Nanobody mutants against a phage baseplate plug family protein

The target, a phage baseplate plug family protein: MTISTKLPLFSEDIYRYSVVLAGQVRYLRFYYNQRASSWHVDIENEGHQTVIKGLALVADYPMMQDYSITGWDGYLYLFPKSNAHLINLKDSKFTIAEHYELYHVYVPERDLE

The starting nanobody, numbered sequentially along the chain: QVQLVESGGGVVQAGGSLRLSCAASGSNFRILRMAWYRQAPGNVRRLVAAIEIFRGKINYEDSVRGRFTISRDNAENTVSLQMNSLKPEDTAIYYCNVEALIPGADQATDSWGQGTQVTVSS

Here is the predicted structure of the unmutated complex.
Amino acid sequence: MTISTKLPLFSEDIYRYSVVLAGQVRYLRFYYNQRASSWHVDIENEGHQTVIKGLALVADYPMMQDYSITGWDGYLYLFPKSNAHLINLKDSKFTIAEHYELYHVYVPERDLE
Amino acid sequence: QVQLVESGGGVVQAGGSLRLSCAASGSNFRILRMAWYRQAPGNVRRLVAAIEIFRGKINYEDSVRGRFTISRDNAENTVSLQMNSLKPEDTAIYYCNVEALIPGADQATDSWGQGTQVTVSS
Repeated sequence: MTISTKLPLFSEDIYRYSVVLAGQVRYLRFYYNQRASSWHVDIENEGHQTVIKGLALVADYPMMQDYSITGWDGYLYLFPKSNAHLINLKDSKFTIAEHYELYHVYVPERDLE
Repeated sequence: QVQLVESGGGVVQAGGSLRLSCAASGSNFRILRMAWYRQAPGNVRRLVAAIEIFRGKINYEDSVRGRFTISRDNAENTVSLQMNSLKPEDTAIYYCNVEALIPGADQATDSWGQGTQVTVSS
């Protein structure tokens, strides 16, 4: 059984919140990178140790699906709310929440039995 | 919601083969996981096989491993279950299950097929 958690998106240039993902407390810090013209996220564990820094948000792609990251389970998925002719993500600085929903997705280790 | 169309069930002799197919359709959705479950009379519904779309992880119930093969076609949002070396104990109603993201939902949603009967006679 797949478990998904919706991660709120806002239009402020930088913001932070905590959430439980796959049983672990995570601190997420979102910011718009003007040079890259894209949204980025930093993720820390409960002890404020880095899980990842500067992950660029991309649509329709399972971000962080690599299980080699210590203490991380699952992936992030930026889901477009409407059809395939969606606006270029780089032009959505103030409208990201209008056009997209962000999820963390994982499958618990013992789901199949 | 995602609409599911199942096909491929029926009656077959022991040692035979069947192929189940399930096609998912609807507007704007993203499939995260596709699975087959089965339910024999008087029993609970049980997982037979599952495939995670993005990670590609495939899982089988122990009793079908090596005999059944789950596969998918991304272009058509279709999952298939190839069932070889069928045994009478494989007799059950087989259900397609899809977990998908759809706009406005708080989490991924489950969709279920109507079920298709598989009967294996000796």

All structures and binding changes here were predicted by a computational model, not measured.

Mutant 1. The changes were Arg30 to Asn, Arg55 to Lys and Leu101 to Phe. In the starting parent, Arg30 (CDR1) formed a salt bridge with target Asp60 and lay against Tyr77 and Phe79. Arg55 (CDR2) grazed target Gln65 and Val107, and Leu101 (CDR3) sat on target Tyr77, Phe79 and Tyr103. The predicted effect was strongly negative, and no reliable pose emerged. Asn may have been too short for the aromatic patch, or Phe too bulky.

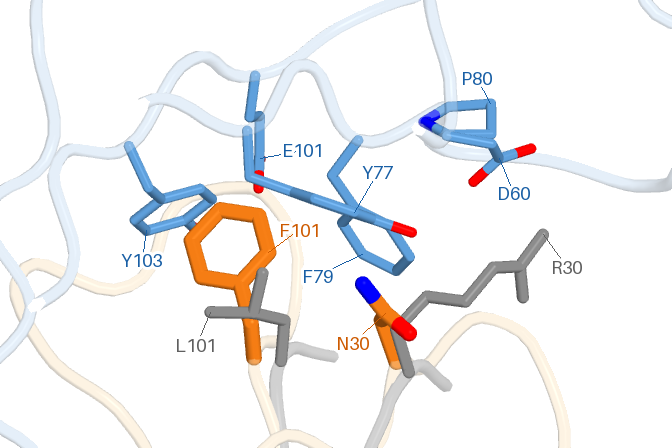
Leu101 to Phe and Arg30 to Asn overlaid on the parent's pose near target Asp60, Tyr77, Phe79 and Tyr103, with old side chains gray, new ones orange and target residues blue. Each close-up shows one of several predicted models, with close polar atoms joined by dashes; the description keeps to bonds found in a majority of the models.

Mutant 2. Ala50 to Phe came with Leu101 to Asn and Gly104 to Asp. Ala50 had no consistent target contact, Leu101 covered the aromatic patch, and Gly104's backbone hydrogen-bonded to target Glu101. By the model, this mutant was far less likely to bind, and its placement was uncertain. A polar amide on aromatic rings and an acid beside a glutamate were both plausible causes.

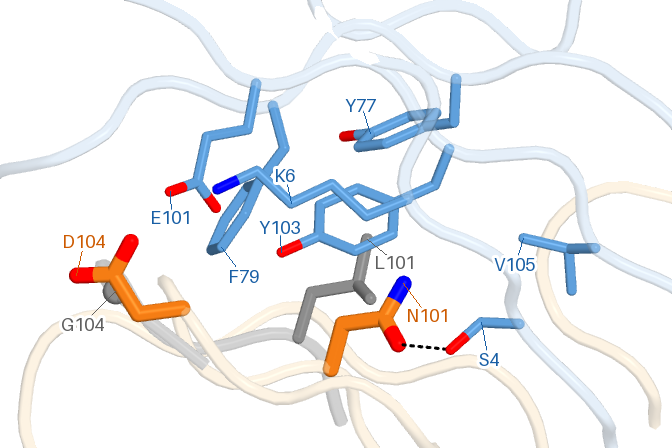
Leu101 to Asn and Gly104 to Asp, with target Tyr77, Phe79, Glu101 and Tyr103.

Mutant 3. This combined Glu52 to Tyr, Arg55 to His and Glu99 to Pro. Glu52 rested on target Val107, Arg55 sat at the interface's edge, and Glu99 touched target Met1 and Thr2, hydrogen-bonding to the latter's side chain and backbone. The set was predicted to be very harmful, leaving no dependable complex. Proline could not have replaced those hydrogen bonds and may have distorted the base of CDR3.

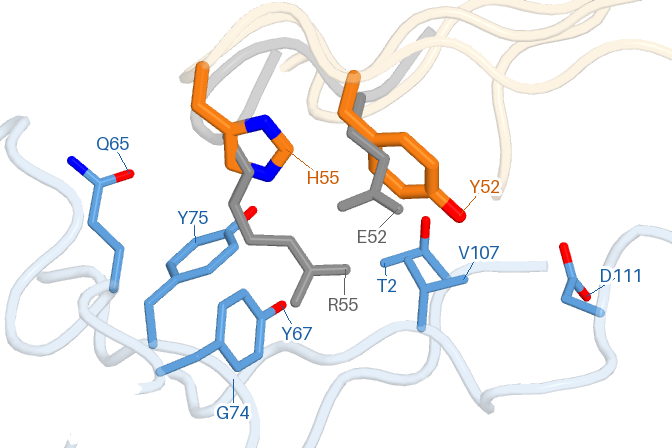
Arg55 to His and Glu52 to Tyr overlaid on the parent's pose near target Gln65, Tyr75 and Val107.

Mutant 4. Phe54 to Ile was paired with Asp106 to Gln. Phe54, in CDR2, lay against target Pro62, Tyr75 and Tyr77, while Asp106 brushed target Lys6 and Tyr103. The predicted effect was negative. Ile54 kept the same neighbours and Gln106 made only glancing contacts, so the contacts offered no clear explanation.

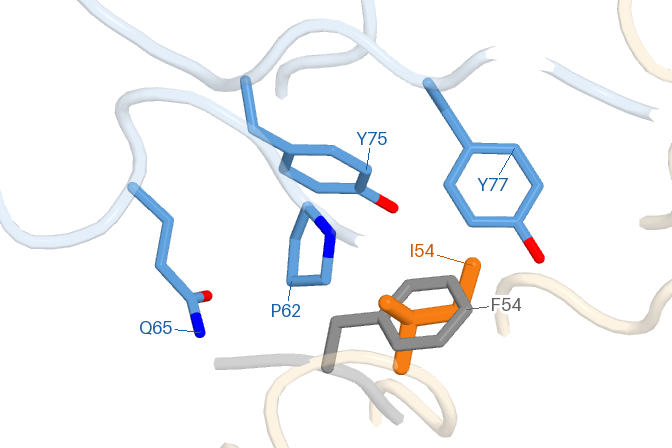
Phe54 to Ile, with target Pro62, Gln65, Tyr75 and Tyr77.

Mutant 5. The same positions changed again, as Phe54 to Asp and Asp106 to Thr, replacing the ring on target Pro62, Tyr75 and Tyr77 and the acid near target Lys6. The pair was predicted to be very harmful, and the model could not place the binder with confidence. Burying a carboxylate against proline and tyrosine rings was probably costly.

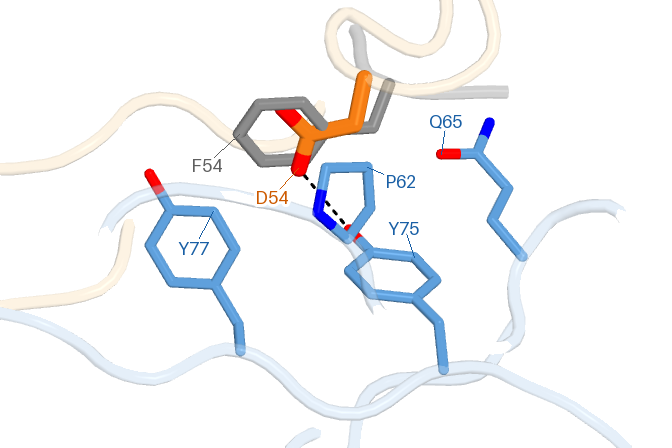
Phe54 to Asp, with target Pro62, Gln65, Tyr75 and Tyr77.

Mutant 6. Here the changes were Phe29 to Trp, Arg30 to Met and Glu99 to Phe. Phe29 skimmed target Phe79, Arg30 paired with target Asp60, and Glu99 held target Thr2. The mutant was much less likely to bind, by the model, and had no trustworthy pose. Losing polar anchors at both 30 and 99 could explain that, though the larger Trp may have contributed.

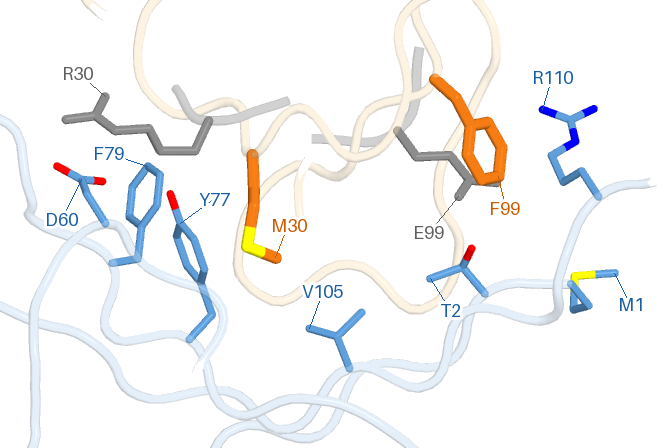
Arg30 to Met and Glu99 to Phe, with target Met1, Thr2, Asp60, Tyr77 and Phe79.

Mutant 7. Arg33 to Asp, Arg55 to Ser and Leu101 to Val went in together. Arg33 lightly touched target Met1, Thr2 and Asp111, Arg55 grazed target Gln65 and Val107, and Leu101 sat on the aromatic patch. A strongly negative effect was predicted. Val101 kept leucine's partners and Ser55 just reached target Gln65, while Asp33 met target Thr2 and binder Leu32 left it. Valine may have filled the patch less well, or Asp33 been repelled by target Asp111.

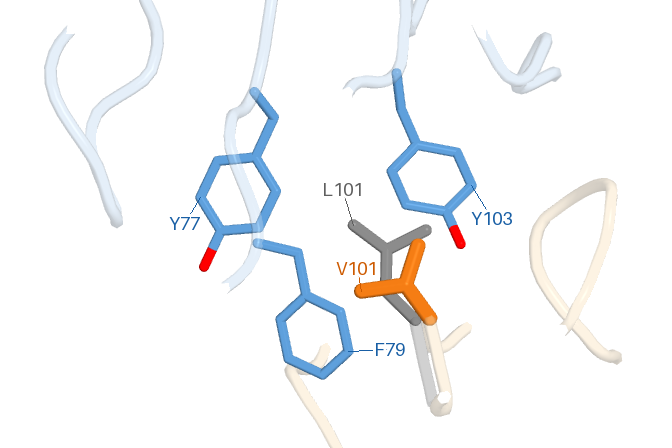
Leu101 to Val, with target Tyr77, Phe79 and Tyr103.

Mutant 8. This one carried Phe54 to Leu and Pro103 to Ile. Phe54 contacted target Pro62, Tyr75 and Tyr77, and Pro103 contacted target Phe79 and Lys81. The pair was predicted to be harmless, with no gain either, and the parent was kept. The pose shifted: Leu54 traded target Pro62 for Phe79, Ile103 retained only Lys81, and binder Arg55 picked up Pro62. Binder Asn28 lost its hydrogen bonds to the target backbone, and Arg30 its salt bridge. New packing apparently offset the lost polar contacts.

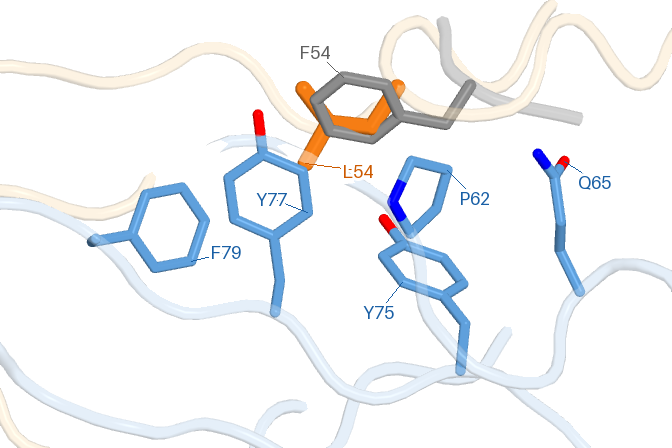
Phe54 to Leu, with target Pro62, Tyr75, Tyr77 and Phe79.

Mutant 9. Arg55 to Leu and Leu101 to Pro replaced a residue loosely touching target Gln65 and Val107 and one seated on target Tyr77, Phe79 and Tyr103. The model made binding far less likely and found no convincing pose. Proline was the likelier cause, since it has less reach than leucine and constrains the loop.

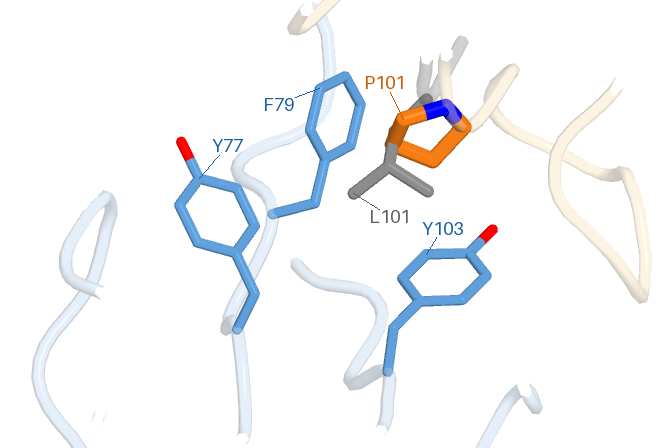
Leu101 to Pro, with target Tyr77, Phe79 and Tyr103.

Mutant 10. The changes were Arg30 to Lys, Leu32 to Ile and Arg55 to Ile. Arg30 engaged target Asp60, Tyr77 and Phe79, Leu32 touched target Thr2 and Val105, and Arg55 grazed target Gln65 and Val107. The predicted effect was positive, and this became the parent. Lys30 kept the aromatic contacts without the salt bridge, Ile32 kept only Thr2, and Ile55 settled on target Tyr75 and Val107. Binder Arg33 now leaned on target Thr2, where Glu99 lost its packing, and binder Asp106 gained a backbone-to-backbone hydrogen bond with target Lys6. The added hydrophobic contact at 55 may have helped, but no change was tested alone.

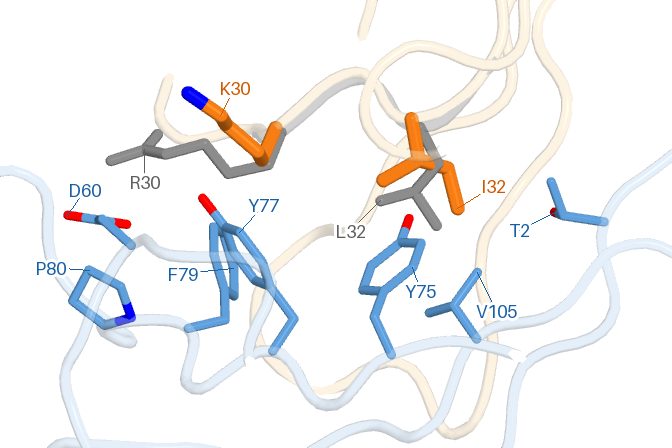
Arg30 to Lys and Leu32 to Ile, with target Thr2, Asp60, Tyr77, Phe79 and Val105.

Mutant 11. Asn28 to Gly was combined with Gly104 to His. Asn28, in CDR1, hydrogen-bonded to the backbone of target Pro80 and Lys81 and touched Ser82, while Gly104's backbone bonded to target Glu101. The pair was predicted to be harmful. His104 kept that bond and binder Lys30 gained a salt bridge to target Asp60, but Gly28 only skimmed target Phe79. Emptying position 28 may have cost more than the salt bridge returned.

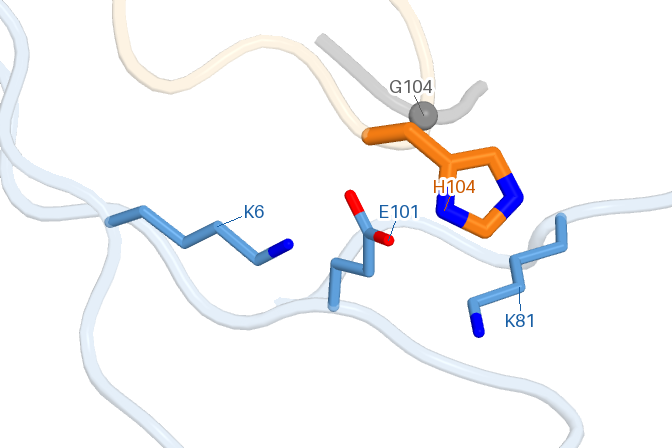
Gly104 to His, with target Lys6, Lys81 and Glu101.

Mutant 12. Next came Asn28 to Tyr, Ile32 to Ala and Gly104 to Lys. The old residues contacted target Pro80 to Ser82, Thr2 and Glu101, respectively. The predicted effect was large and negative, with the pose left unresolved. Tyrosine may have crowded the target loop, alanine left a gap, or lysine met repulsion from nearby target Lys6 and Lys81.

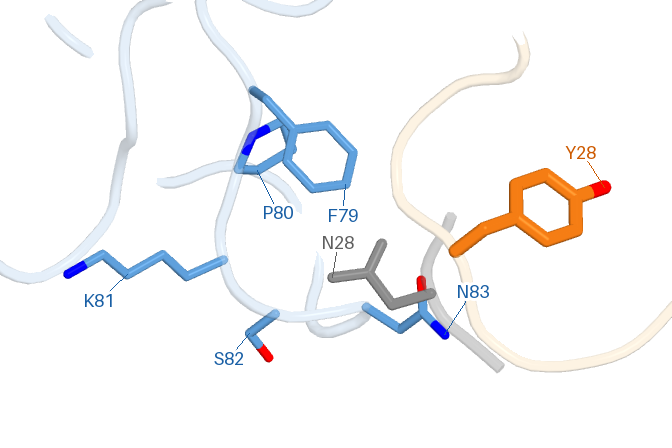
Asn28 to Tyr overlaid on the parent's pose near target Phe79, Pro80, Lys81, Ser82 and Asn83.

Mutant 13. Ile55 to Gln and Leu101 to Ala altered the residue on target Tyr75 and Val107 and the one on target Tyr77, Phe79 and Tyr103. By the model, the mutant was much less likely to bind, and no firm pose was found. Both changes removed hydrophobic surface facing aromatic rings, which was the probable reason.

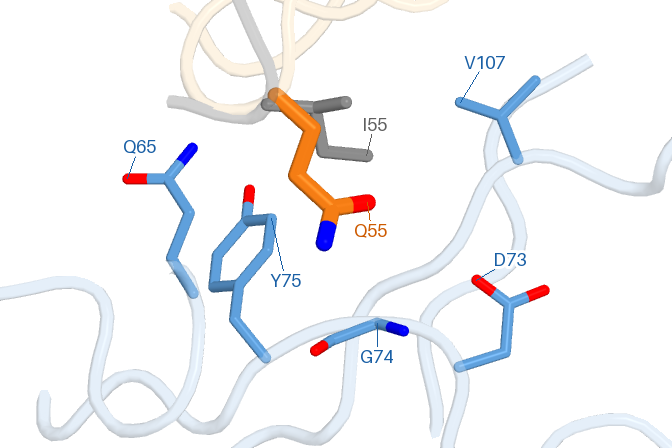
Ile55 to Gln, with target Gln65, Tyr75 and Val107.

Mutant 14. This paired Asn28 to Ser with Gln107 to Trp. Asn28 held the target's Pro80 to Ser82 loop, and Gln107 rested on target Ser4. These changes were predicted to be harmful. Ser28 lost the hydrogen bonds and only brushed the loop, while Trp107 found no partner beyond Ser4. Like glycine, serine seemed too small at 28.

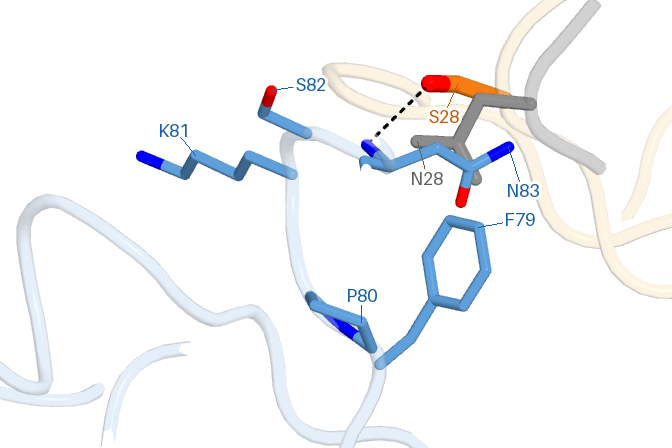
Asn28 to Ser, with target Phe79, Pro80, Lys81, Ser82 and Asn83.

Mutant 15. The changes were Asn28 to Val and Phe54 to Met. Asn28 bonded to the backbone of target Pro80 and Lys81, and Phe54 lay on target Pro62, Tyr75 and Tyr77, its backbone now bonded to target Gln65. The pair was predicted to be helpful and became the new parent. Val28 gave up the hydrogen bonds but packed against target Lys81 and Ser82. Met54 kept the ring contacts without the Gln65 bond, and binder Ile55 left target Val107. Snug packing may have substituted for hydrogen bonding at 28, and flexible methionine may have fitted the rings better, but their shares could not be separated.

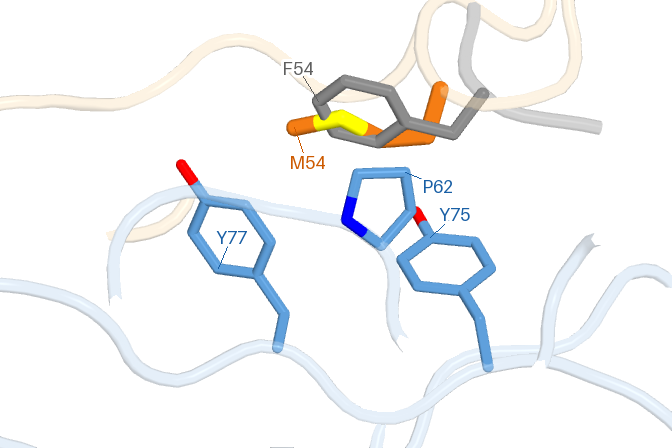
Phe54 to Met, with target Pro62, Tyr75 and Tyr77.

Mutant 16. Leu101 to Val was tried with Asp110 to Gln. Leu101 spanned target Tyr77, Phe79 and Tyr103, and Asp110 had no regular target partner. Binding was less likely, by the model. Val101 and binder Lys30 both lost target Tyr77, and binder Arg33 lost target Met1 and Thr2. Gln110 reached target Met1, and binder Ile32, Ile55 and Glu99 gained packing on target Phe79, Pro62 and Thr2, respectively. Those gains apparently did not make up for thinner coverage of the aromatic patch.

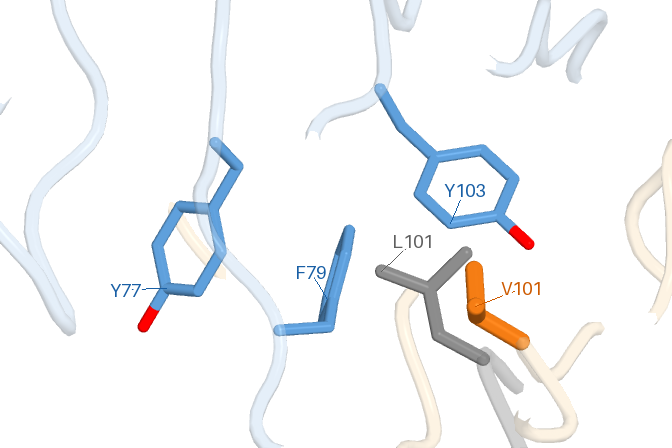
Leu101 to Val, with target Tyr77, Phe79 and Tyr103.

Mutant 17. Ile102 to Ala and Ala105 to Pro both fell in CDR3. Ile102 lightly touched target Phe79, Glu101 and Tyr103, and Ala105's backbone hydrogen-bonded to target Tyr103. The predicted effect was strongly negative. Pro105 lost that bond and only grazed target Lys6, although Ala102's backbone now bonded to Tyr103. Binder Leu101, Asp106 and Gln107 lost their contacts with target Phe79, Lys6 and Ser4, respectively. Proline, with no backbone NH, probably disrupted the loop's fit along the target strands.

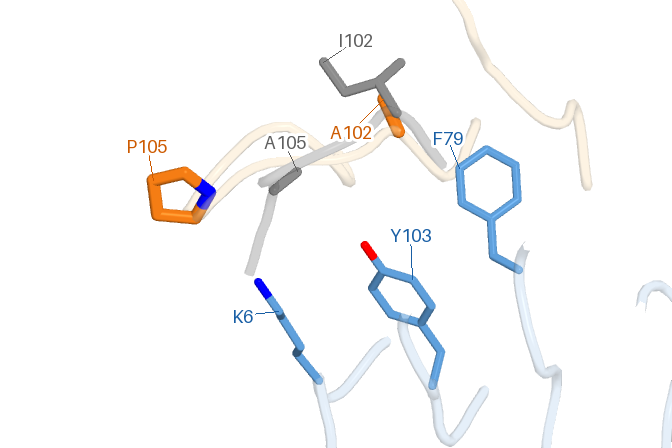
Ile102 to Ala and Ala105 to Pro, with target Lys6, Phe79 and Tyr103.

Mutant 18. This combined Ile55 to Arg, Ile102 to Arg and Gln107 to Gly. Ile55 lay on target Gln65 and Tyr75, Ile102 skimmed the aromatic patch, and Gln107 touched target Ser4. The trio was predicted to be very harmful. Arg55 kept its partners and added a backbone bond to Gln65, Arg102 stayed peripheral, and Gly107 hardly reached Ser4. Binder Glu99 regained packing on target Thr2, but Leu101 lost target Phe79 and Asp106 lost its bond to target Lys6, suggesting that CDR3 had loosened.

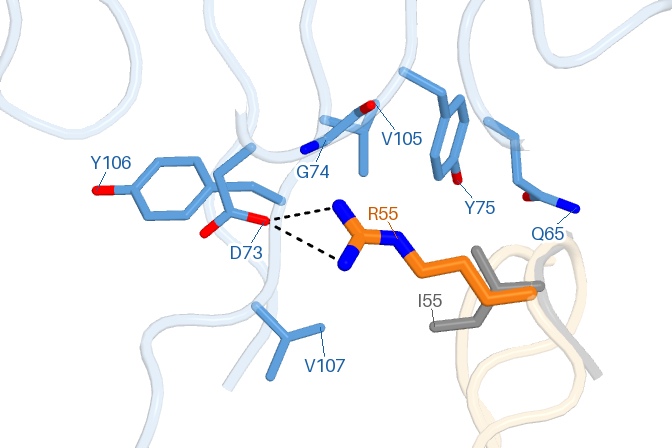
Ile55 to Arg, with target Gln65, Tyr75 and Val107.

Mutant 19. Ile55 to Arg was joined by Ala105 to Arg and Asp110 to Gly. Ile55 contacted target Gln65 and Tyr75, Ala105's backbone bonded to target Tyr103, and Asp110 had no stable contact. The model rated this mutant far less likely to bind. Arg55 only brushed Gln65, Arg105 kept the backbone bond, and Gly110 stayed clear of the target. Binder Glu99 packed against target Thr2 again, while Arg33 lost target Met1 and Gln107 lost target Ser4. The lost packing may have mattered, though it hardly explained so large a drop.

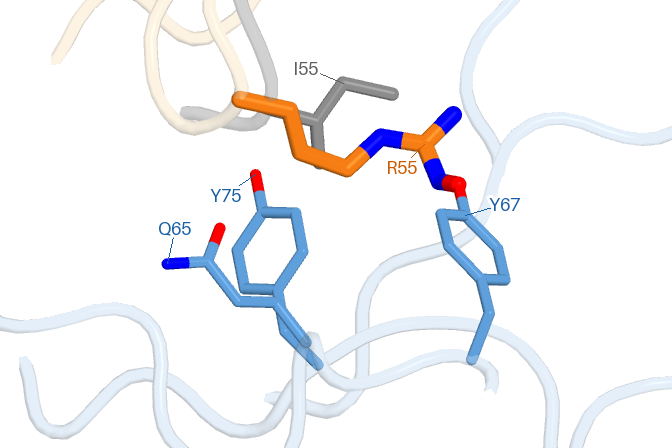
Ile55 to Arg, with target Gln65, Tyr67 and Tyr75.

The best design overall was mutant 15, carrying Asn28 to Val, Arg30 to Lys, Leu32 to Ile, Phe54 to Met and Arg55 to Ile. By the model, it was more likely to bind than the start, and its interface was predicted with confidence.

Its sequence: QVQLVESGGGVVQAGGSLRLSCAASGSVFKIIRMAWYRQAPGNVRRLVAAIEIMIGKINYEDSVRGRFTISRDNAENTVSLQMNSLKPEDTAIYYCNVEALIPGADQATDSWGQGTQVTVSS

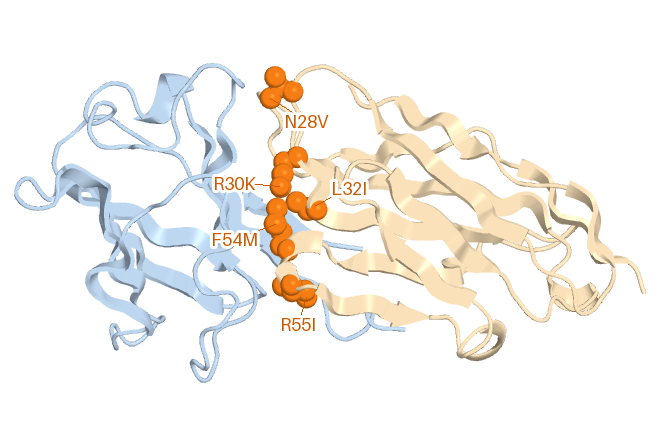
The final complex, with the target pale blue, the binder pale orange and side chains that differ from the start as orange spheres.

Every mutant carried several changes, so the preferences at single positions are inferences. Above all, the predictions favored covering the target's aromatic patch of Tyr75, Tyr77, Phe79 and Tyr103. Binder Leu101 looked central, since every mutant replacing it did worse. Position 54 suited a flexible hydrophobic side chain such as Met, with Leu tolerated, and position 55 did best with Ile. Position 30 favored a long, positively charged residue, though its salt bridge to target Asp60 was dispensable. Position 28 favored a medium-sized residue, Val or Asn, against the target loop at Lys81 and Ser82.

The predictions also favored keeping binder Glu99 hydrogen-bonded to target Thr2, with Ile32 and Arg33 packed alongside, and preserving the backbone bonds from binder Gly104, Ala105, Asp106 and Ala108 to target Glu101, Tyr103, Lys6 and Ser4. They argued against new prolines in CDR3, small polar or acidic residues on the aromatic patch, very small or bulky residues at 28, and extra arginines in CDR3.